User: An asparagine on a strand of my target, the SH3b domain-containing protein from Sphingopyxis, sits where an antibody Fv's heavy-chain loops converge.

Target: MLSMTTALALAMQTAAVPAPPACPAGLAAGSARIWVYSAPSAGARKTAKLRPGSPLFICNANAGWLYVLYRDRRHSCPGTAAGLDLRYTSTCASGWLPRHRVAIVSR

Starting Fv: VH: QVQLQQSGPDVVRPGVSVKISCKGSGYPFNFYSIHWVKQSHAKSLEWIGVIIPINDYIKYNQKFKGKAAITVDKSSSTAYLELARLTSEDSAIYYCASNRVLDGLGYWGQGTSVTVSS VL: DIVLTQSPATLSVTPGDSVSLSCRASQTISDSLHWYQQKSHESPRLLIKYASTLVSGIPSRFSGSGSGTDFTLSINSVETEDFGMYFCQQDKSTPLTFGAGTKLELK

The predicted pose of the binder on its target:
């Protein structure tokens, strides 16, 4: 038998965060392949290499570096030119790129 | 709708620590950057640092290393600023502010006044 | 650290005047410059992002221009609610830095 206190506590758990903002879309820029880094530093470990024109989703930044999410063989990363829905970020590969190596497609 | 709610003002003696909270609501808190900014009575604004909850990235202004510690509790959507070994120079209003990537600081807490009195 | 120099320090005007506030960076920051208003006893409020993009909900009498090192915030026909402090801020590189501000006050 539920008490009034238990019923009130259950009612207080109802708030939800509305979705969905998106990570803006971008493309790997330049004429050469681009290293992806484990941290926003040129001395960081290189974790992947992307072709020019590869789609990227820009989910954060640290000054001159962008935190990007992207597709690869193991990651579906279902973004579009409108961006990547935040609900799907765990389906993506991720890492850091210098800002000047990213062309921004949507803001 | 978007709100950053900070803890109330503190009046403390020199040498102690304080911990300021900043609770976000109305948006996907863990996917935004949380910045801390100091405003002294001289009206100048100083950036203390940033935490990015989604990848646990933290960066400090070198001026505040050893003074400030920034942490986050993702499950409660709350960021914290701890200030150690307070002196009168630490008396200021401290703000949390939040943004998405490729934006300015669009969301600000109400500020937390810290007063260090002898 | 990138130093932002705001001028003038104080600007005394009558409502209806049009004004320009200057922000100069010690090195190029491209368009990574944002403008904030702070009224007495309030938090800063973002007005302009990336030098010239008006933030949603900000009155159209506000505008921004410039790139590189020289930036301007313009207010066309100042209203009484516009009095307060104005800060520029850069996020080209860490540490993020603010100008010392321009005070807009009634003549």
């Amino acid at each position: 038998m539920l008490s009034m206190t238990t019923a009130l506590a259950l009612a207080m758990q109802t708030a939800a965060v509305p979705a969905p903002p998106a990570c803006p879309a971008g493309l790997a820029a330049g004429s050469a392949r681009i290293w992806v880094y484990s941290a926003p530093s040129a001395g960081a470990r290189k974790t992947a290499k992307l072709r020019p024109g590869s789609p990227l989703f820009i989910c954060n930044a640290n000054a001159g570096w962008l935190y990007v999410l992207y597709r690869d063989r193991r990651h579906s990363c279902p973004g579009t030119a409108a961006g990547l829905d935040l609900r799907y970020t765990s389906t993506c590969a991720s890492g850091w790129l210098p800002r000047h190596r990213v062309a921004i497609v949507s803001r | 709708q978007v709100q950053l709610q900070q803890s109330g003002p503190d009046v403390v003696r020199p040498g102690v620590s304080v911990k300021i909270s900043c609770k976000g609501s109305g948006y996907p808190f863990n996917f935004y950057s949380i910045h801390w900014v100091k405003q002294s009575h001289a009206k100048s604004l100083e950036w203390i640092g940033v935490i990015i909850p989604i990848n646990d990235y933290i960066k400090y202004n070198q001026k505040f290393k050893g003074k400030a510690a920034i942490t986050v509790d993702k499950s409660s959507s709350t960021a914290y600023l701890e200030l150690a070994r307070l002196t009168s120079e630490d008396s200021a209003i401290y703000y949390c502010a939040s943004n998405r990537v490729l934006d300015g600081l669009g969301y600000w807490g109400q500020g937390t006044s810290v007063t260090v009195s002898s | 650290d990138i130093v932002l120099t705001q001028s003038p320090a104080t600007l005394s005007v009558t409502p209806g005047d049009s004004v320009s506030l200057s922000c100069r960076a010690s090195q190029t920051i491209s368009d990574s410059l944002h403008w904030y208003q702070q009224k007495s006893h309030e938090s800063p409020r973002l007005l302009i992002k990336y030098a010239s993009t008006l933030v949603s909900g900000i009155p159209s009498r506000f505008s921004g221009s410039g790139s590189g090192t020289d930036f301007t915030l313009s207010i066309n026909s100042v209203e009484t609610e516009d009095f307060g402090m104005y800060f520029c801020q850069q996020d080209k590189s860490t540490p993020l830095t603010f100008g010392a501000g321009t005070k807009l006050e009634l003549k």

How do they meet?

Advisor: That is target N60, which hydrogen-bonds to heavy S33 and touches heavy I52 and V101. Numbering is sequential along each chain. Every structure and binding effect here is computed, and none is measured. Replacements carry forward only when they improve on the running best.

User: Heavy N55 touches target Y67, while heavy R100 touches target P21 and hydrogen-bonds to the A22 backbone. True or false: the heavy N55→D/R100→W variant would outperform the starting design.

Advisor: False, it is predicted to underperform. No reliable binding pose emerges, and neither replacement can be singled out.

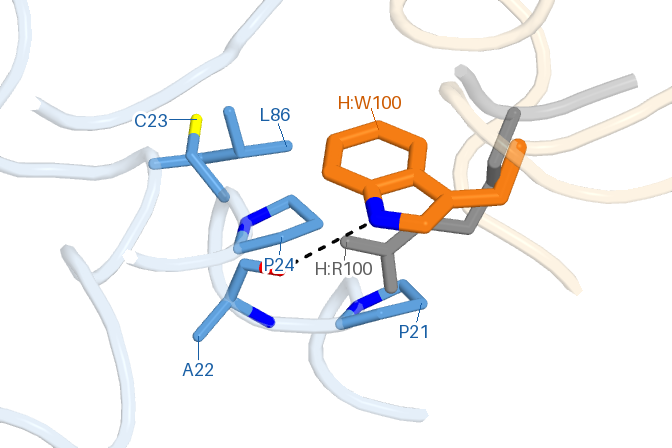
Heavy R100→W near target P21, A22 and L86, with the old side chain gray, the new one orange and target residues blue. Only one of the repeated predictions is pictured each time, with dashes for its possible hydrogen bonds; a bond that most other predictions lack is treated as absent in the text.

User: Heavy Y27, in CDR-H1, makes no lasting target contact. What verdict would you give Y27→D?

Advisor: Favourable; predicted binding goes up, making this the running best. The aspartate makes no lasting contact either, but heavy F31 gains target C59 and Y67, while heavy V101 loses some packing. The benefit may be indirect, through how the loop settles.

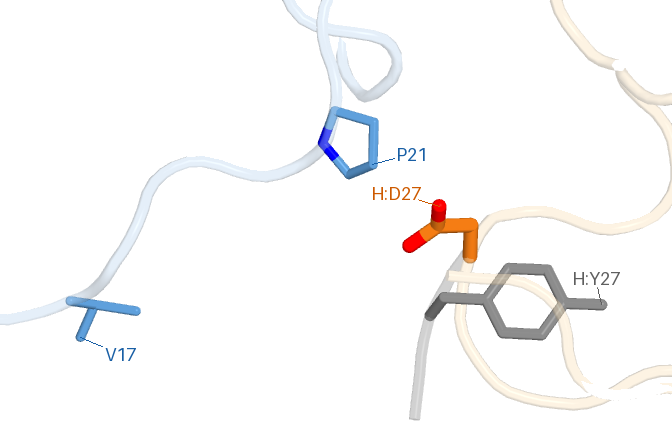
Heavy Y27→D with target V17 and P21.

User: Heavy I54, in CDR-H2, rests against target Y67. Is I54→V likely to gain or lose affinity?

Advisor: It is predicted to lose affinity. Valine still touches Y67, but hydrogen bonds disappear from heavy N55 to target W96 and from heavy N99 to target N60 and A61. The smaller side chain may shift the fit.

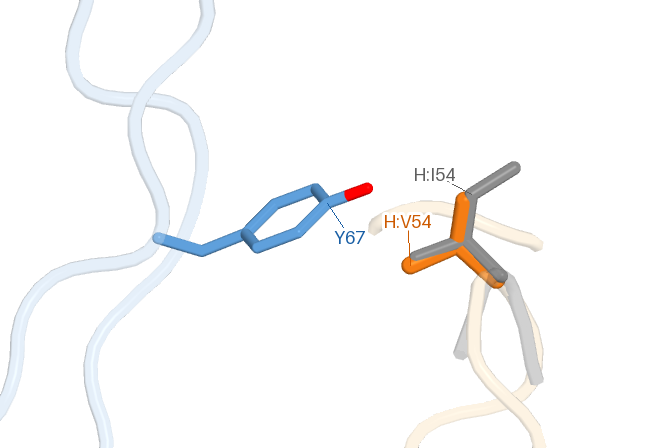
Heavy I54→V beside target Y67.

User: Heavy Y57 lies against target A39 and P40, and heavy L102 against target I58, L66 and I104. With heavy Y57→R/L102→I, would the complex be more or less stable?

Advisor: Much less stable, as modelled, with no dependable pose. Either trading a ring for a charge or moving the aliphatic branch could spoil the packing.

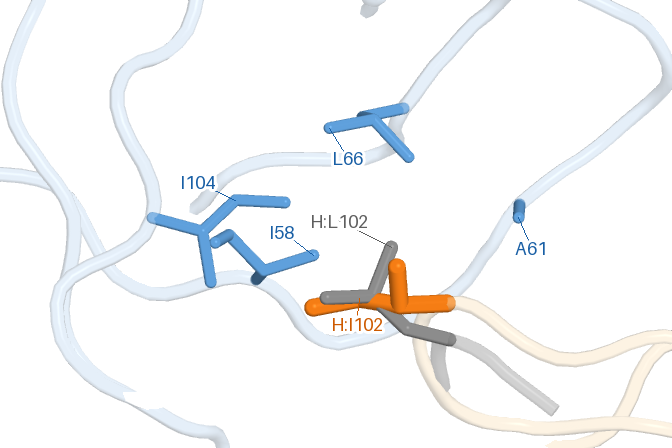
Heavy L102→I among target I58, A61, L66 and I104.

User: Heavy Y32 grazes target N60, and heavy S33 hydrogen-bonds to it. Is Y32→F/S33→H a poorer binder than the running best?

Advisor: Yes, a far poorer one in the prediction, and its placement is uncertain. Histidine may crowd N60, though the pairing leaves the cause open.

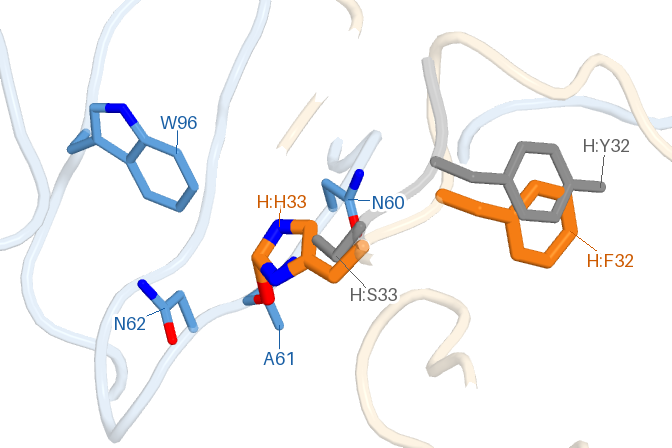
Heavy Y32→F/S33→H near target N60, N62 and W96.

User: Heavy D27 has no stable target partner. True or false: D27→E would outperform the running best.

Advisor: False, the two are expected to tie. The longer glutamate reaches target P21, but heavy N99 loses its hydrogen bond to target N60. Gains and losses may cancel, and aspartate stays.

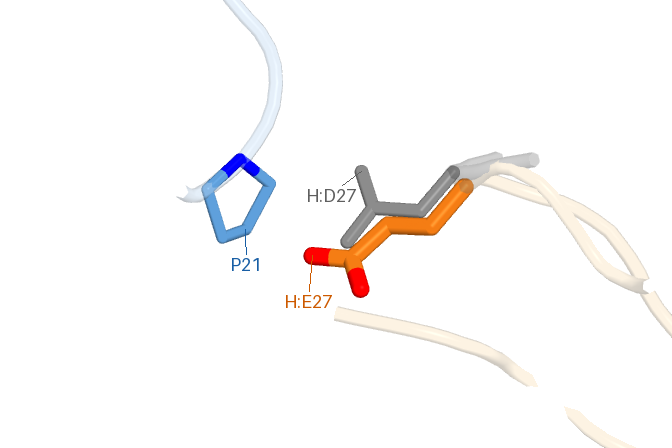
Heavy D27→E beside target P21.

User: In CDR-H3, heavy R100 now touches target L86 and hydrogen-bonds to the backbones of target A22 and N60. What is your verdict on R100→W alone?

Advisor: Favourable; computed binding rises, and it joins heavy Y27→D in the running best. Tryptophan lies against target P21, A22, C23 and L86, a largely nonpolar patch that probably suits a broad ring. This casts suspicion on heavy N55→D in the earlier pair, although that variant also lacks Y27→D.

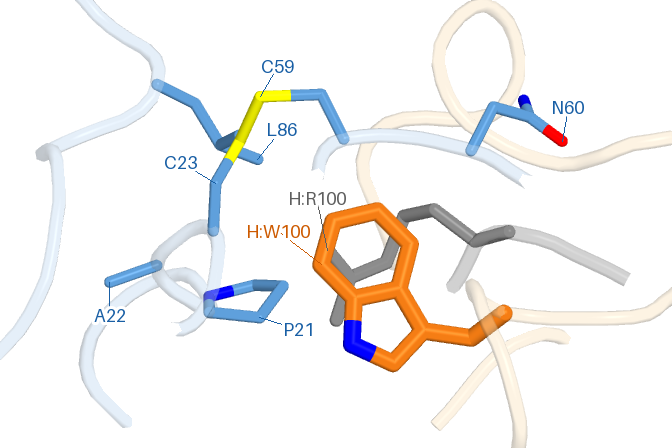
Heavy R100→W among target P21, A22, C23 and L86.

User: Heavy F31 contacts target L86 and T89, and its backbone hydrogen-bonds to target N60. Assess whether F31→Y gains or loses affinity.

Advisor: A loss is expected. Tyrosine keeps those contacts, so they don't explain it; the added hydroxyl may be costly to bury.

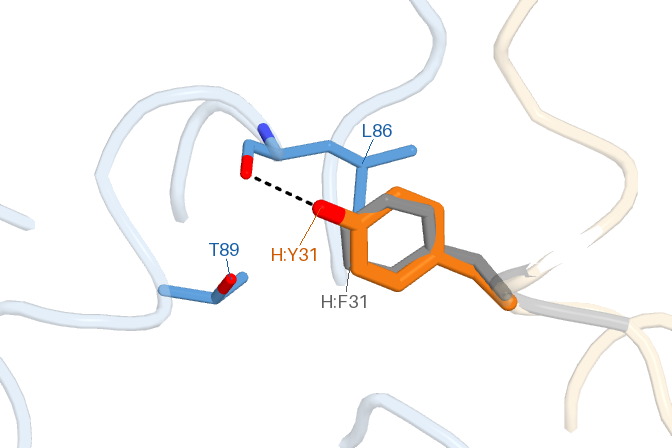
Heavy F31→Y beside target L86 and T89.

User: Light T94, in CDR-L3, brushes target N62 and A63. Would T94→R make the complex more or less stable?

Advisor: Far less stable, by prediction. Arginine touches A63 and hydrogen-bonds to the target P40 backbone, while heavy N55 loses target Y67. The new bond may not repay the cost of confining a charged side chain.

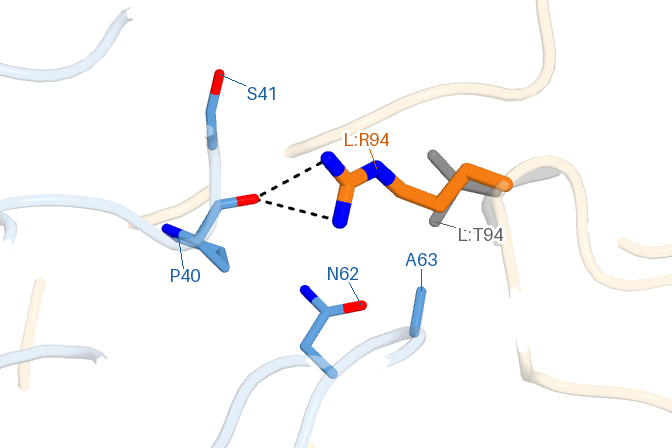
Light T94→R near target P40, N62 and A63.

User: Heavy S33 now only skims target N60, as heavy V50 does target N62. Is S33→P/V50→S a poorer binder?

Advisor: Yes, it is modelled as poorer. Proline sits against N60, the new serine has no consistent contact, and light D31 and S32 lose their salt bridge and hydrogen bond to target R99. Changes that distant suggest the Fv shifts.

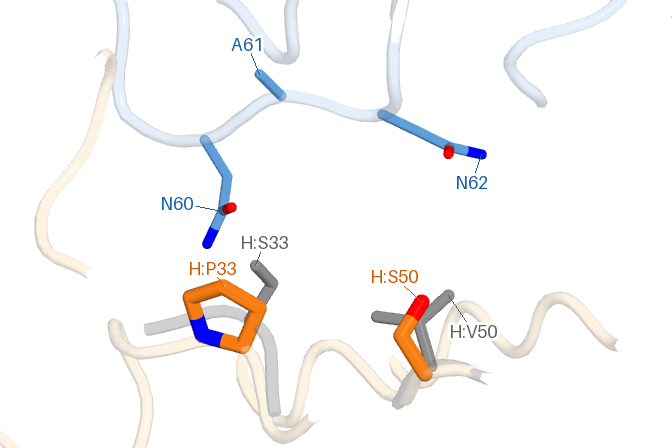
Heavy S33→P/V50→S with target N60, A61 and N62.

User: Heavy Y57, in CDR-H2, now leans on target P40 and hydrogen-bonds to target N62. True or false: Y57→L would beat the running best.

Advisor: False, it is predicted to fall far short. Leucine touches target W96 instead. It lacks both the hydroxyl and the flat aromatic face that probably suits the proline.

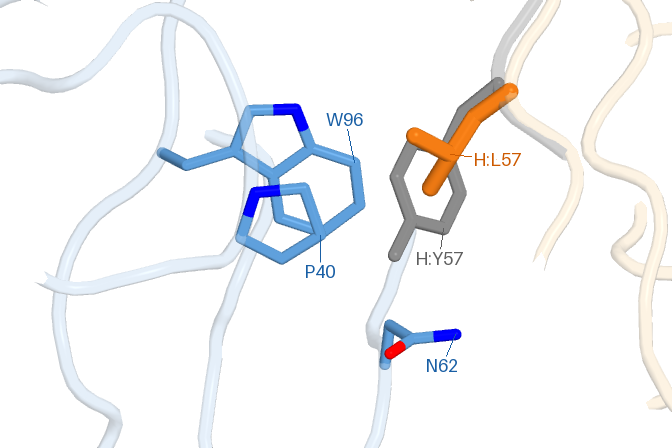
Heavy Y57→L among target P40, N62 and W96.

User: Heavy S33 still just reaches target N60. What verdict does S33→R get?

Advisor: Strongly unfavourable; predicted binding drops sharply, and no convincing pose remains. There is probably little room against this strand, which also fits the histidine variant.

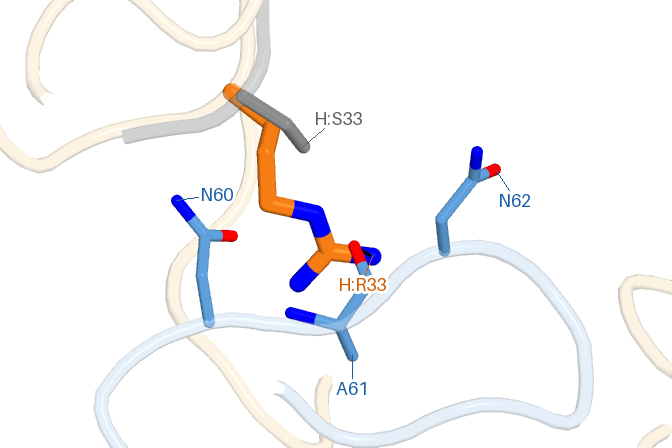
Heavy S33→R near target N60, A61 and N62.

User: Heavy Y57 meets target P40 and N62, and light K92 shares a backbone hydrogen bond with target G64. Would heavy Y57→R/light K92→M gain or lose affinity?

Advisor: It is expected to lose a great deal, with its pose unresolved. Losing the tyrosine is a plausible cause, given the leucine result, but methionine's part is unknown.

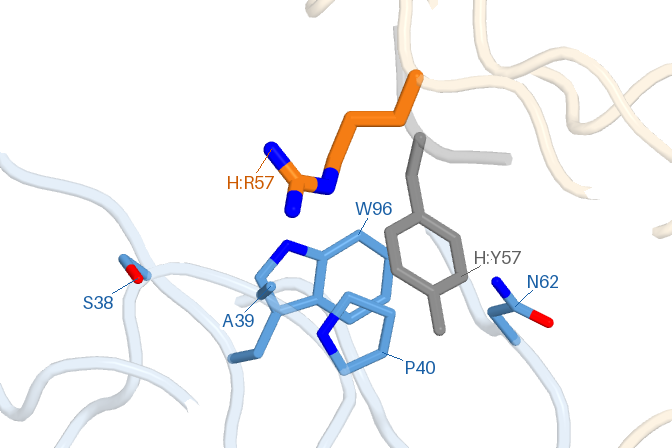
Heavy Y57→R near target P40, N62 and W96.

User: Heavy P28 sits against target P21 and L86, while light T94 brushes target N62 and A63. With heavy P28→T/light T94→F, is the complex more or less stable?

Advisor: More stable, as computed, so both enter the running best. Threonine keeps proline's partners, and phenylalanine settles onto N62 and A63. Heavy H35 gains a hydrogen bond to N62 as heavy Y57 loses its own. An uncharged ring may fill this space better than threonine or arginine, but neither replacement is tested alone.

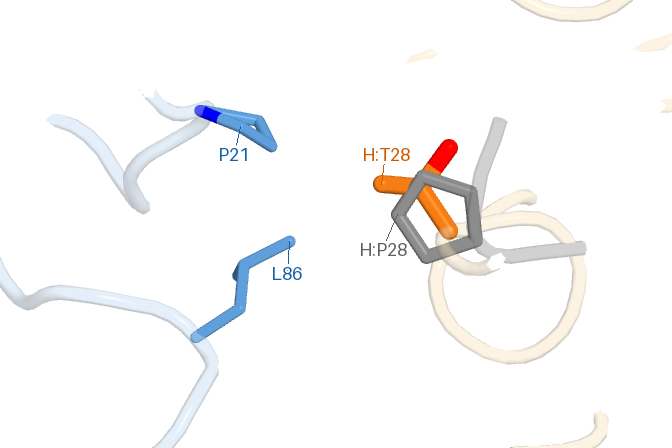
Heavy P28→T beside target P21 and L86.

User: Light K92 now makes only glancing contact with target A63 and G64. Is K92→Y a poorer binder?

Advisor: No, it is predicted to be equivalent, so lysine stays. Tyrosine's contact is just as faint, suggesting this side chain contributes little.

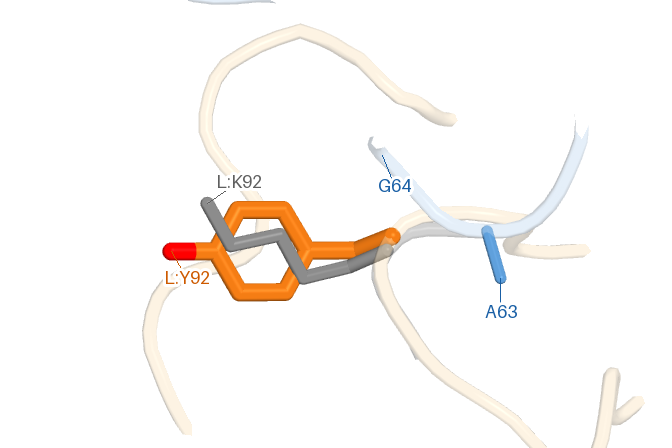
Light K92→Y near target A63 and G64.

User: Heavy Y32 grazes target N60. True or false: Y32→R would outperform the running best.

Advisor: False, the prediction is a tie. Arginine also just grazes N60, although heavy S33 gains hydrogen bonds to target N60 and N62. Heavy position 32 seems more tolerant than 33.

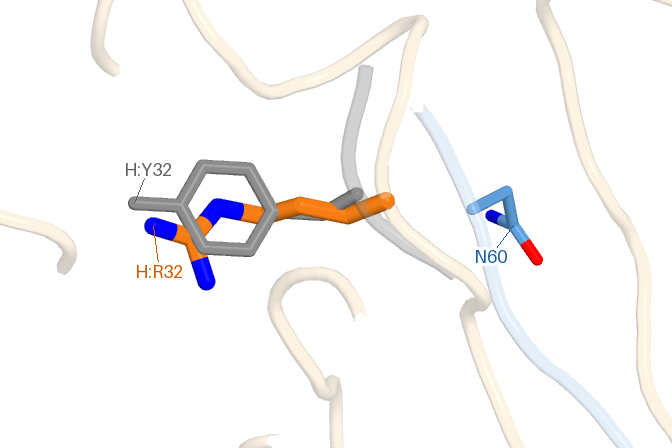
Heavy Y32→R beside target N60.

User: Light Y50, in CDR-L2, lies against target R99. What is the verdict on Y50→T?

Advisor: Very unfavourable; modelled binding falls steeply. Threonine hardly reaches R99, and heavy I52 and N55 lose target N60 and Y67, respectively. The ring probably offers arginine a broad surface, perhaps with cation–π attraction.

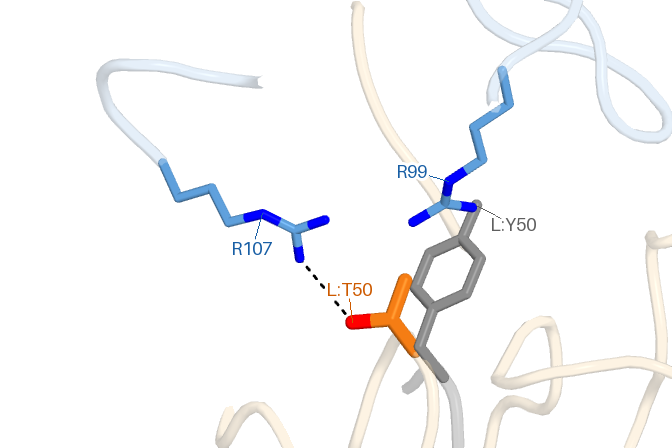
Light Y50→T with target R99 and R107.

User: Which design is best overall?

Advisor: The one carrying heavy Y27→D/P28→T/R100→W and light T94→F. It is predicted to bind far better than the start, with a confidently modelled interface.

Its sequence: VH: QVQLQQSGPDVVRPGVSVKISCKGSGDTFNFYSIHWVKQSHAKSLEWIGVIIPINDYIKYNQKFKGKAAITVDKSSSTAYLELARLTSEDSAIYYCASNWVLDGLGYWGQGTSVTVSS VL: DIVLTQSPATLSVTPGDSVSLSCRASQTISDSLHWYQQKSHESPRLLIKYASTLVSGIPSRFSGSGSGTDFTLSINSVETEDFGMYFCQQDKSFPLTFGAGTKLELK

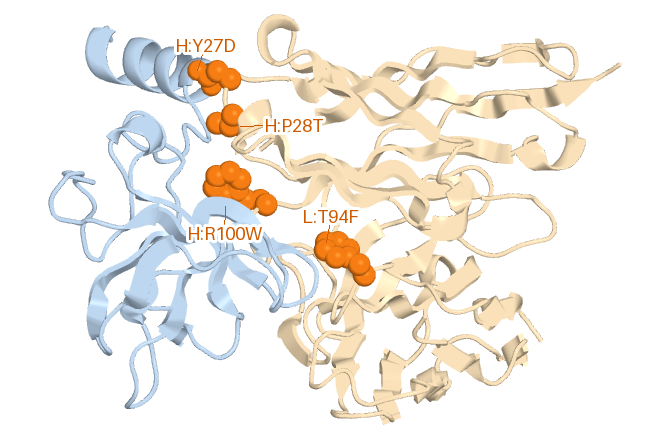
The final complex, with the target pale blue, the binder pale orange and side chains that differ from the start as orange spheres.

User: What does this target want from a binder?

Advisor: The predictions favour aromatic and aliphatic packing around a hydrogen-bonded centre. The preferred rings are heavy F31 on target L86 and T89, heavy W100 by target L86, heavy Y57 on target P40, and light Y50 on target R99, which also forms a salt bridge with light D31. Light F94 covers target N62 and A63, though its support comes only alongside heavy T28. Heavy I52, I54, V101 and L102 supply the aliphatic packing.

In the centre, heavy H35 and N99 and the backbones of heavy F31 and light D91 hydrogen-bond along target N60 to G64. The predictions also favour a small serine at heavy 33 and an acidic residue at heavy 27. They argue against arginine at heavy 33 or light 94, shortening heavy I54, adding a hydroxyl to heavy F31, and giving up the ring at heavy 57 or light 50.